Mutating a nanobody against a DUF3887 domain-containing protein

The target was a DUF3887 domain-containing protein from Mycobacteriaceae.

Target sequence: MLPDQVALATLDEIVRGDYPAAAADFNPTMQSLLPTQALQQSWDLYQQVFGAYQSHGVPENIQRGDVTVVNVPLQMTRRPGQFRLSVQPDGTVASLTFLKEGVPVP

Starting nanobody, numbered sequentially rather than by an antibody scheme: DVQLVESGGGLVQPGGSLRLSCAASESINRYDIMAWYRQGPGEQRELVAVISPPLGELYADSVKGRFTISRDNAKNMVYLLMSNLRPEDTAVYYCNRNGKSPWGQGTQVTVSS

Folding the sequences together gives this model.
Amino acid sequence: MLPDQVALATLDEIVRGDYPAAAADFNPTMQSLLPTQALQQSWDLYQQVFGAYQSHGVPENIQRGDVTVVNVPLQMTRRPGQFRLSVQPDGTVASLTFLKEGVPVP
Amino acid sequence: DVQLVESGGGLVQPGGSLRLSCAASESINRYDIMAWYRQGPGEQRELVAVISPPLGELYADSVKGRFTISRDNAKNMVYLLMSNLRPEDTAVYYCNRNGKSPWGQGTQVTVSS
């Protein structure tokens, strides 16, 4: 599955509240360090600050070595944000962040 | 079960500063969501600030630019540096890990001239 497809599927699962499905493609380190309850709380807290989720924009893929960073613009009711995922060559997720608009990819 | 103990509250004049501390009874995981909440008289508990790798540092609009959340994993500590305090910042402040109960007793901050 292409990196942007992984990111959009993960985002859709988070938005639908299916956190086990959203975490299914996490690599083993991510699974142990970011359990589904923590993922749920992160999304809930993000929405407390940014407002409720409305929609997403077009993903942007940025290659960093073997890892593809996928950045997905988010339209939220209070202010826009970004959903960012790092995808390894084997299709697993190495990182996940919810960000404010304009944070550059390092 | 991680125990969290808040301290550092007190009486301060408007425009003043305080640093709140939150001591954890065991190591804080680097992916833990650490947060400060507050509850004013007759009000609902509200999010003030959060720090975690998935979120970075996020702040409620009412405190943005005045408060700073930080963590010291070596000491199992979370801090809230409060600057330019206003009377509306008067509340009991609570530290929290991963949104889990039970809530501690918190630390009272009173901003009054």

Nothing was tested at the bench, so all structures and effects on binding are computed predictions.

Mutant 1. L55F appeared, in the prediction, to compromise binding severely relative to the parent (the best design so far, here the starting nanobody). The binder's Leu55, in CDR2, had nestled among the target's helical Ser42, Leu45 and Tyr46 and its strand residue Phe98. With phenylalanine, the complex could not be modelled reliably. The site probably suited leucine's shape and could not accommodate a flat, rigid ring.

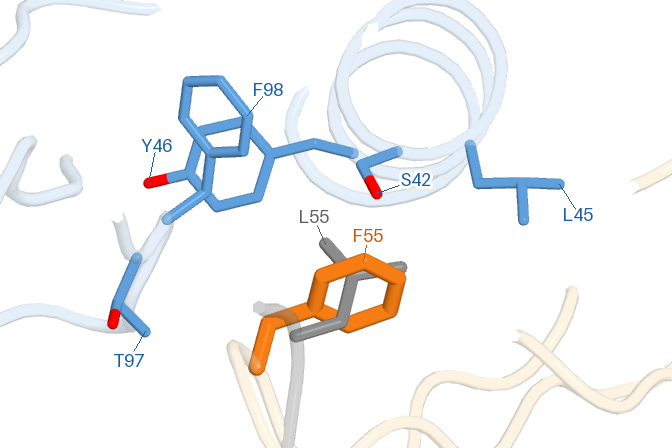
L55F beside target Ser42, Leu45, Tyr46, Thr97 and Phe98, with the old side chain gray, the new one orange and target residues blue. Each close-up shows one of several predicted models, with close polar atoms joined by dashes; the text goes by what most predictions agree on, which may be fewer bonds.

Mutant 2. Predicted affinity fell sharply following Y31K+I33T. In the parent's CDR1, Tyr31 had rested against target Leu33, and Ile33 against target Ala38, Gln41 and Ser42. The mutant had no dependable placement on the target. Both mutations traded largely nonpolar surface for something more polar, a plausible cause, but their effects could not be separated.

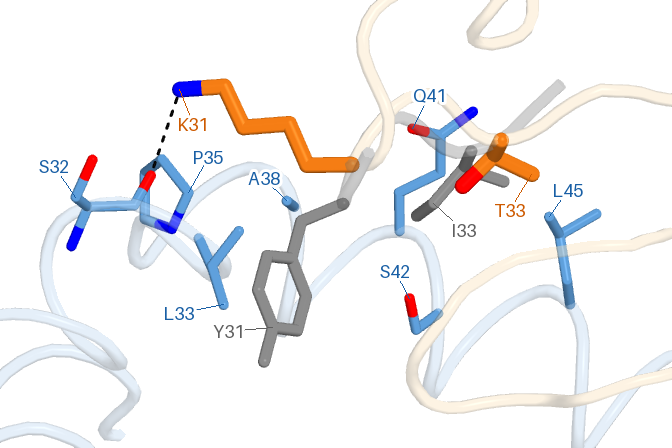
Y31K+I33T amid target Ser32, Leu33, Pro35, Ala38, Gln41, Ser42 and Leu45.

Mutant 3. With R30K+N98R, the complex was expected to be less stable. The binder's Arg30 in CDR1 had only grazed target Leu33, and its Asn98 in CDR3 had only grazed target Gln41. The mutant's binding geometry was uncertain, and such faint original contacts did not explain the loss.

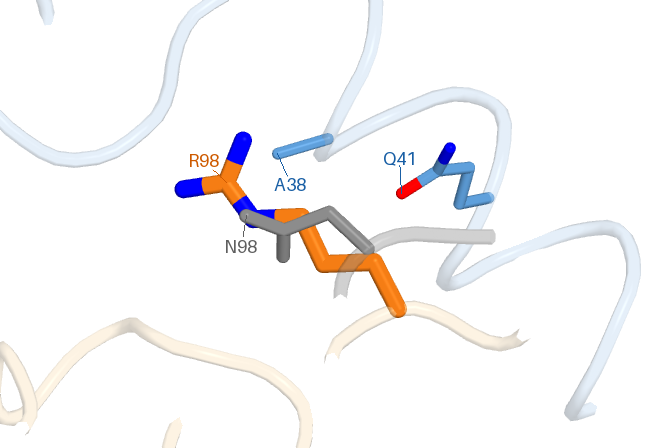
N98R near target Ala38 and Gln41.

Mutant 4. In silico, L55W lowered affinity greatly. Tryptophan replaced the leucine that had bridged the target's helix and Phe98, and no trustworthy complex emerged. Its double ring is bulkier still than phenylalanine, supporting the inference that hydrophobicity could not make up for a poor fit here.

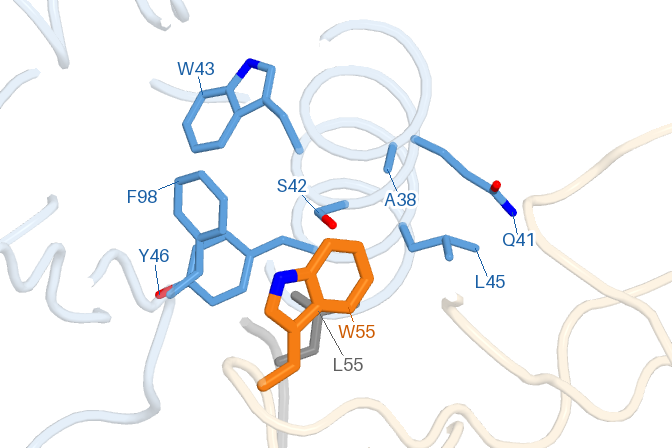
L55W laid onto the parent's pose, with target Ala38, Gln41, Ser42, Trp43, Leu45, Tyr46 and Phe98.

Mutant 5. V50Y was computed to bind much more weakly. The binder's Val50, in CDR2, had made only glancing contact with target Leu45, and the tyrosine mutant could not be positioned with confidence. A light contact need not mean spare room: the large ring may have crowded the target helix or the binder's own neighboring residues.

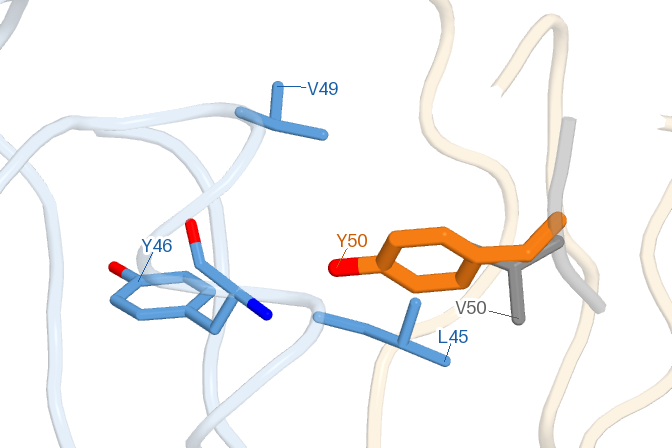
V50Y with target Leu45, Tyr46 and Val49.

Mutant 6. The P53V mutant outperformed the parent in predicted binding. Both proline and valine at this CDR2 position merely brushed target Thr97, so contacts did not account for the gain. Removing proline's backbone constraint may have helped the adjacent Pro54 and Leu55 settle against the target. This mutant became the parent.

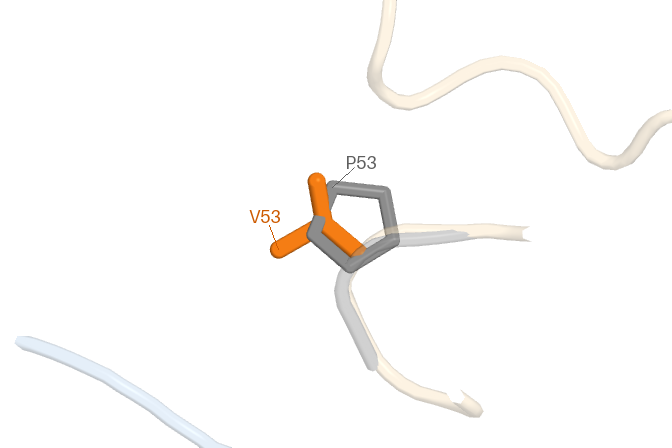
P53V, with no target residue close enough to be drawn.

Mutant 7. Y59F appeared neutral for predicted binding. At the edge of the interface, the binder's CDR2 residue Tyr59 had skimmed target Val49, and phenylalanine did the same. The hydroxyl seemed to contribute little, and the parent was kept.

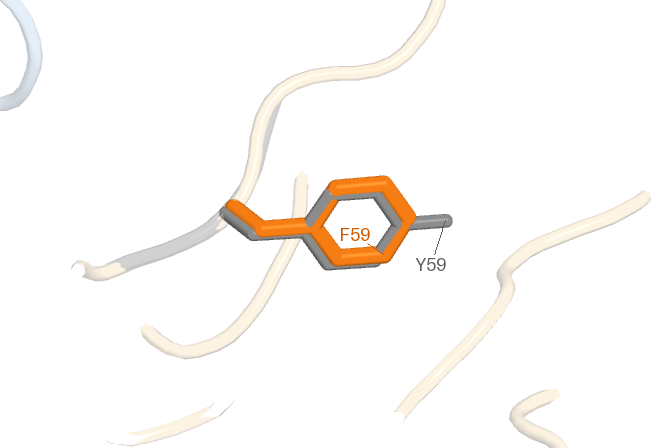
Y59F, with no target residue within drawing range.

Mutant 8. Modelled affinity dropped steeply after Y59W. Tryptophan kept the faint contact with target Val49, but elsewhere the binder's framework Leu47 lost target Gln48, while its Tyr31 gained target Met30. Since phenylalanine had been tolerated, the larger ring may have shifted how the whole binder sat.

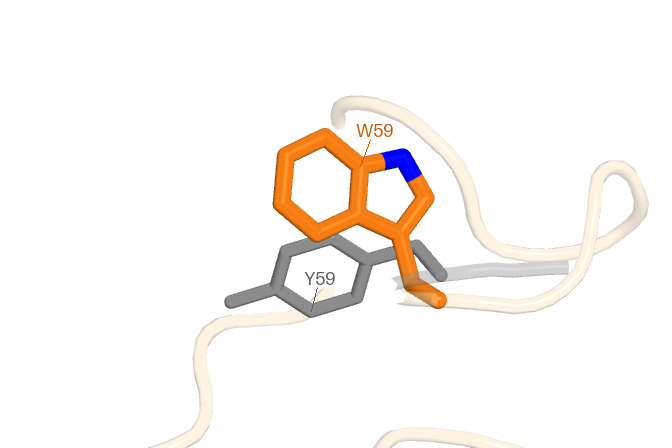
Y59W, shown without target residues because none lay close enough.

Mutant 9. Once the binder acquired L55I, the complex was predicted to be far less stable. Isoleucine retained target Leu45 but lost Ser42, Tyr46 and Phe98. The binder's Leu47 also lost target Leu45, and its Leu58 lost target Tyr46. New contacts from binder Asn29 to target Leu33 and from binder Tyr31 to target Met30 did not compensate. Isoleucine is leucine's size but branches nearer the backbone, so shape was the likely problem.

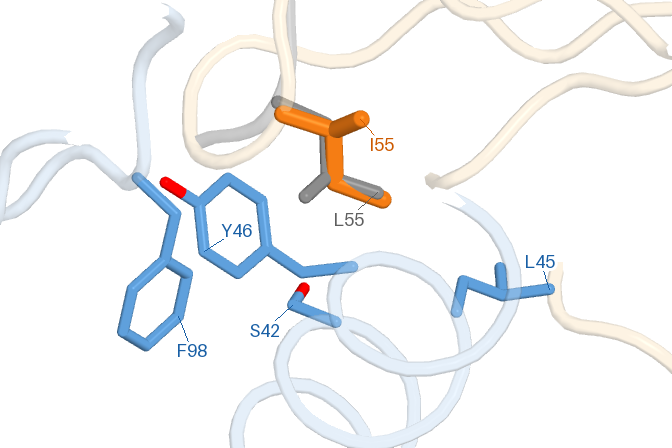
L55I among target Ser42, Leu45, Tyr46 and Phe98.

Mutant 10. In the calculations, P54G cut affinity drastically. The binder's Pro54, in CDR2, had lain against target Leu34 and formed a backbone-to-backbone hydrogen bond with target Phe98. Glycine gave no reliable complex. Having no side chain, it probably sacrificed the nonpolar contact and left the hydrogen-bonding backbone too flexible.

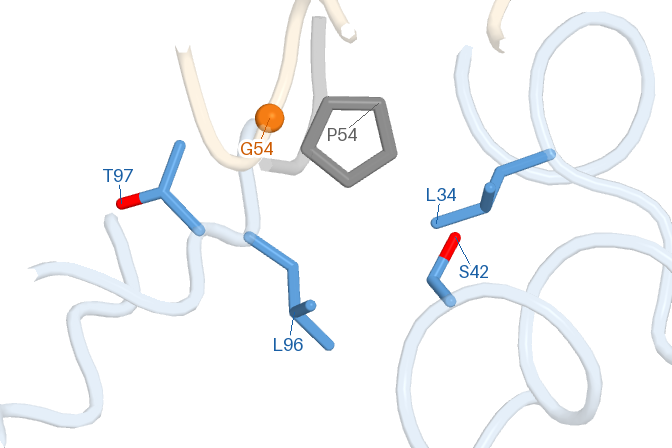
P54G laid onto the parent's pose, with target Leu34, Ser42, Leu96 and Thr97.

Mutant 11. Weaker binding was computed for L58M+G99T. In CDR2, Met58 reached the same hydrophobic target residues as Leu58 had: Tyr46, Val49 and Phe50. In CDR3, Thr99 kept glycine's marginal contact with target Gln41 and also grazed Leu45. No contact was lost at either position. Methionine's flexibility or threonine's bulk might have carried a cost, but neither was tested alone.

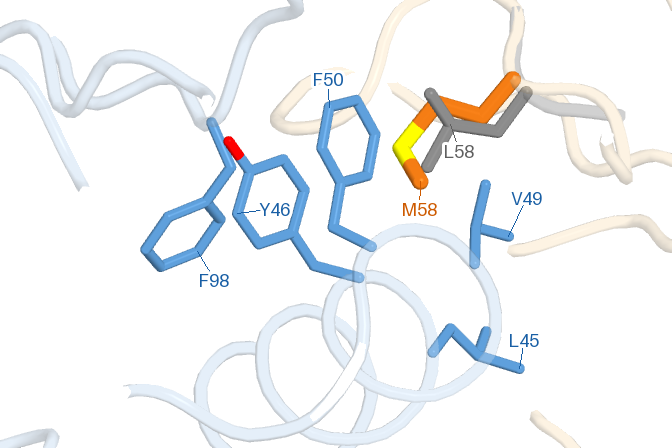
L58M with target Leu45, Tyr46, Val49, Phe50 and Phe98.

Mutant 12. The P54S mutant fell far short of the parent in predicted binding. Where proline had met target Leu34 and bonded through its backbone to Phe98, serine left the binding mode unresolved. Its hydroxyl was presumably a poor partner for leucine, and like glycine it offered little nonpolar surface.

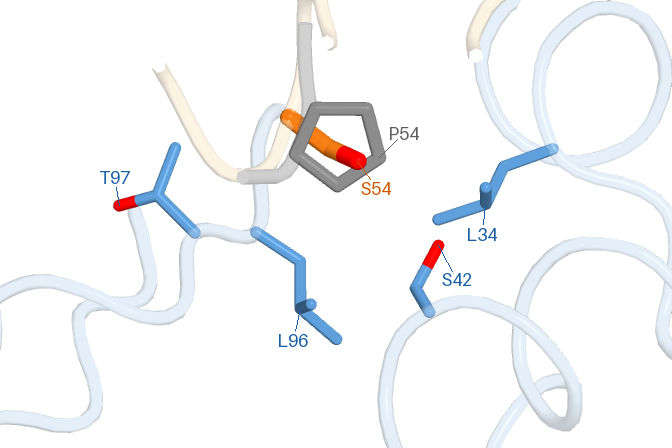
P54S superimposed on the parent's pose, near target Leu34, Ser42, Leu96 and Thr97.

Mutant 13. I33H appeared to damage modelled binding badly. In this parent, the binder's Ile33 leaned on target Gln41. Histidine touched Gln41, Ser42 and Leu45 and hydrogen-bonded to Ser42, so the broader contact came with a poorer result. Burying a polar ring costs its interactions with water, which the new bond may not have repaid.

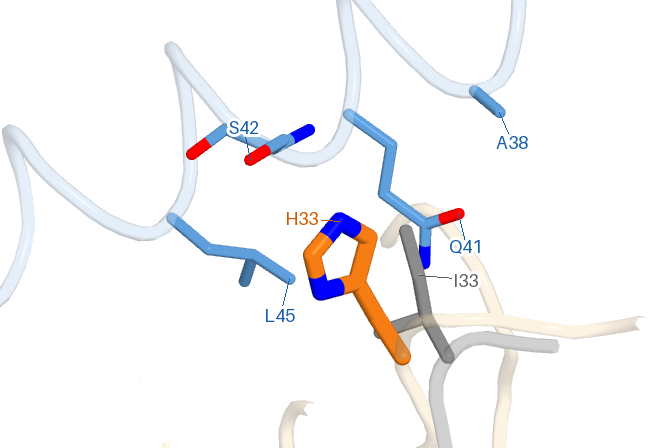
I33H facing target Ala38, Gln41, Ser42 and Leu45.

Mutant 14. Predicted affinity rose following S52A+K100N. Neither serine nor alanine at CDR2 position 52 had a persistent target contact. In CDR3, Lys100 had brushed target Gln37, whereas Asn100 made no lasting contact. The gain was therefore unexplained by contacts, and might have reflected loop shape or the removal of a positive charge. Neither mutation could be credited alone, and both joined P53V in the new parent.

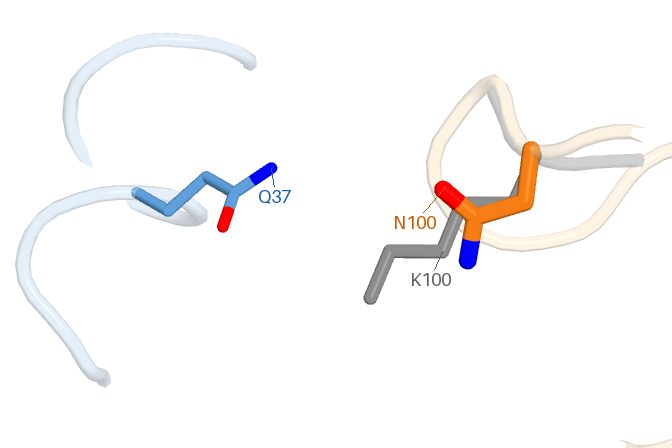
K100N near target Gln37.

Mutant 15. With Y31F in the binder, a less stable complex was expected. Phenylalanine still lay against target Leu33, as tyrosine had, so the contacts gave no clear cause. The only chemical difference was the hydroxyl, which may have helped orient the ring or kept its edge compatible with water.

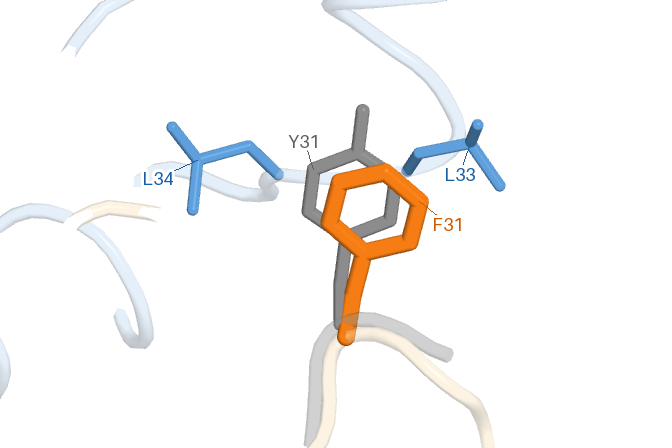
Y31F beside target Leu33 and Leu34.

Mutant 16. In silico, I33N reduced affinity substantially. The binder's Ile33 had pressed against target Ala38 and Gln41. Asparagine stayed against Gln41 and hydrogen-bonded to both it and Ser42, but lost Ala38; binder Val50 meanwhile drew closer to target Leu45. As with histidine, polar bonds seemed a poor exchange for isoleucine's nonpolar surface.

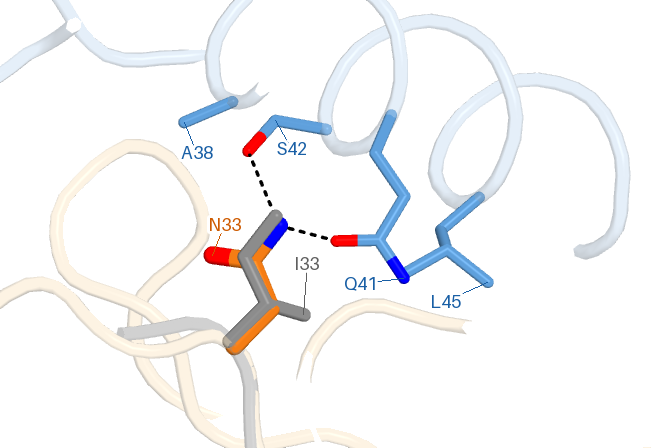
I33N with target Ala38, Gln41, Ser42 and Leu45.

Mutant 17. Tighter binding was computed for P54A. Proline had contacted target Leu34 and Ser42. Alanine gave up Ser42, kept Leu34 and the backbone hydrogen bond to Phe98, and now also nestled against Phe98. Its methyl group probably supplied the nonpolar contact that glycine and serine lacked, without proline's constraining ring, although those two had been tested in an earlier parent. P54A was carried forward.

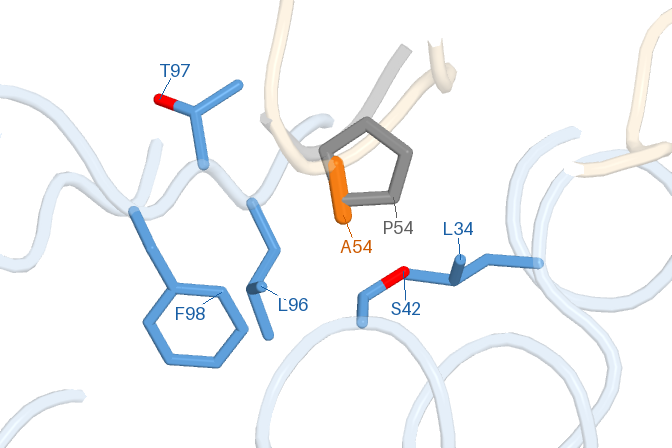
P54A among target Leu34, Ser42, Leu96, Thr97 and Phe98.

Mutant 18. The Y31F+G99S mutant underperformed the parent in predicted binding. The binder's Tyr31 now spanned target Leu33 and Pro35, whereas phenylalanine reached only Leu33. Ser99 exchanged glycine's light touch on target Gln41 for one on Leu45. Y31F had already been unfavorable alone and could have accounted for the decline, leaving the effect of G99S unknown.

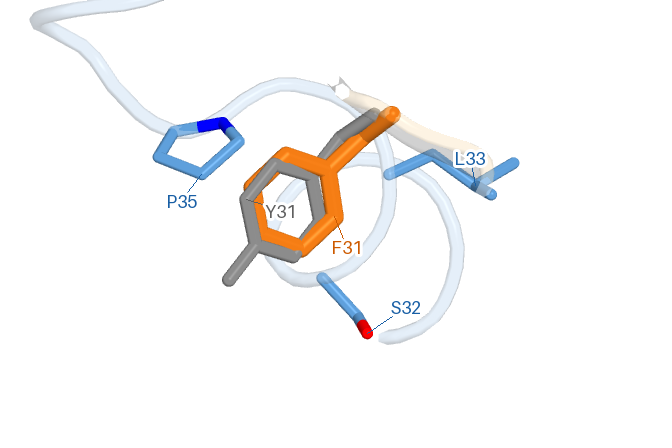
Y31F near target Ser32, Leu33 and Pro35.

Mutant 19. L55Y appeared to undermine predicted binding heavily. The binder's Leu55 had still occupied its site among target Ser42, Leu45, Tyr46 and Phe98, and tyrosine yielded no credible complex. Like the other aromatics, it was probably too large and rigid for the space.

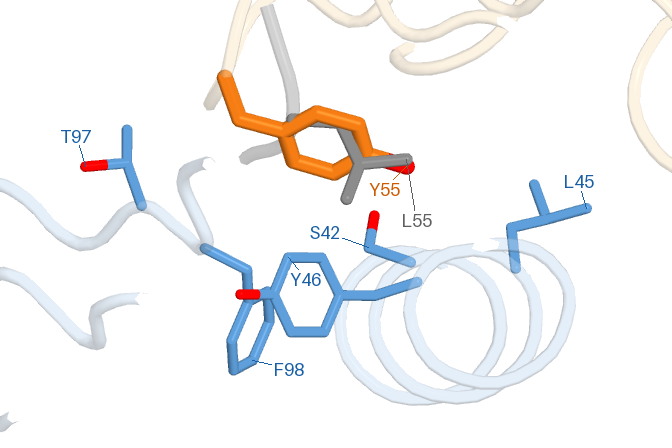
L55Y laid onto the parent's pose, with target Ser42, Leu45, Tyr46, Thr97 and Phe98.

The best design was mutant 17, carrying S52A+P53V+P54A+K100N. It was predicted to bind far better than the starting nanobody, and its interface was modelled with confidence.

Final sequence: DVQLVESGGGLVQPGGSLRLSCAASESINRYDIMAWYRQGPGEQRELVAVIAVALGELYADSVKGRFTISRDNAKNMVYLLMSNLRPEDTAVYYCNRNGNSPWGQGTQVTVSS

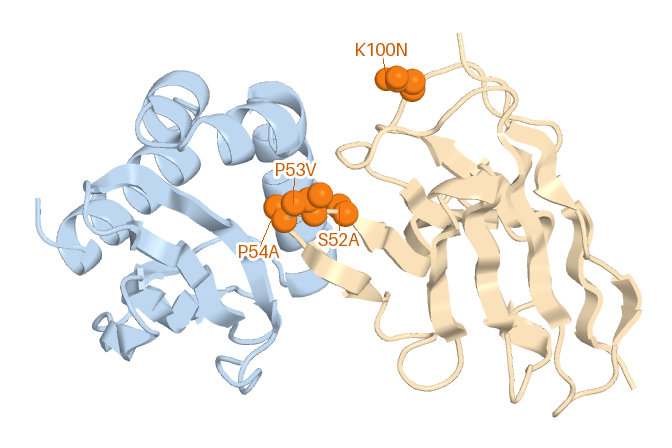
The final complex, with the target pale blue, the binder pale orange and side chains that differ from the start as orange spheres.

For this target, the predictions favored a closely fitted, nonpolar CDR2. They called for leucine at binder position 55, between the target's helix and Phe98, and for small, nonpolar alanine at 54, beside target Leu34 and bonded through its backbone to Phe98. Binder Leu58 extended this patch to target Tyr46 and Phe50. Valine at 53 and the Ala52 and Asn100 pair helped with little direct contact.

In CDR1, the predictions preferred tyrosine at 31, against target Leu33 and Pro35, and hydrophobic isoleucine at 33, against target Ala38 and Gln41. The final interface also included binder Arg30 against target Leu33, Leu47 against target Gln48, a backbone hydrogen bond from Asn98 to target Gln41, and salt bridges from framework Asp61 to target Arg78 and Arg79. None of these four was mutated alone, so their individual value remained open.

The predictions disfavored aromatics or isoleucine at binder position 55, glycine or serine at 54, phenylalanine at 31, and added bulk at 50 or 59. They also disfavored polar residues at 33, even those that formed new hydrogen bonds.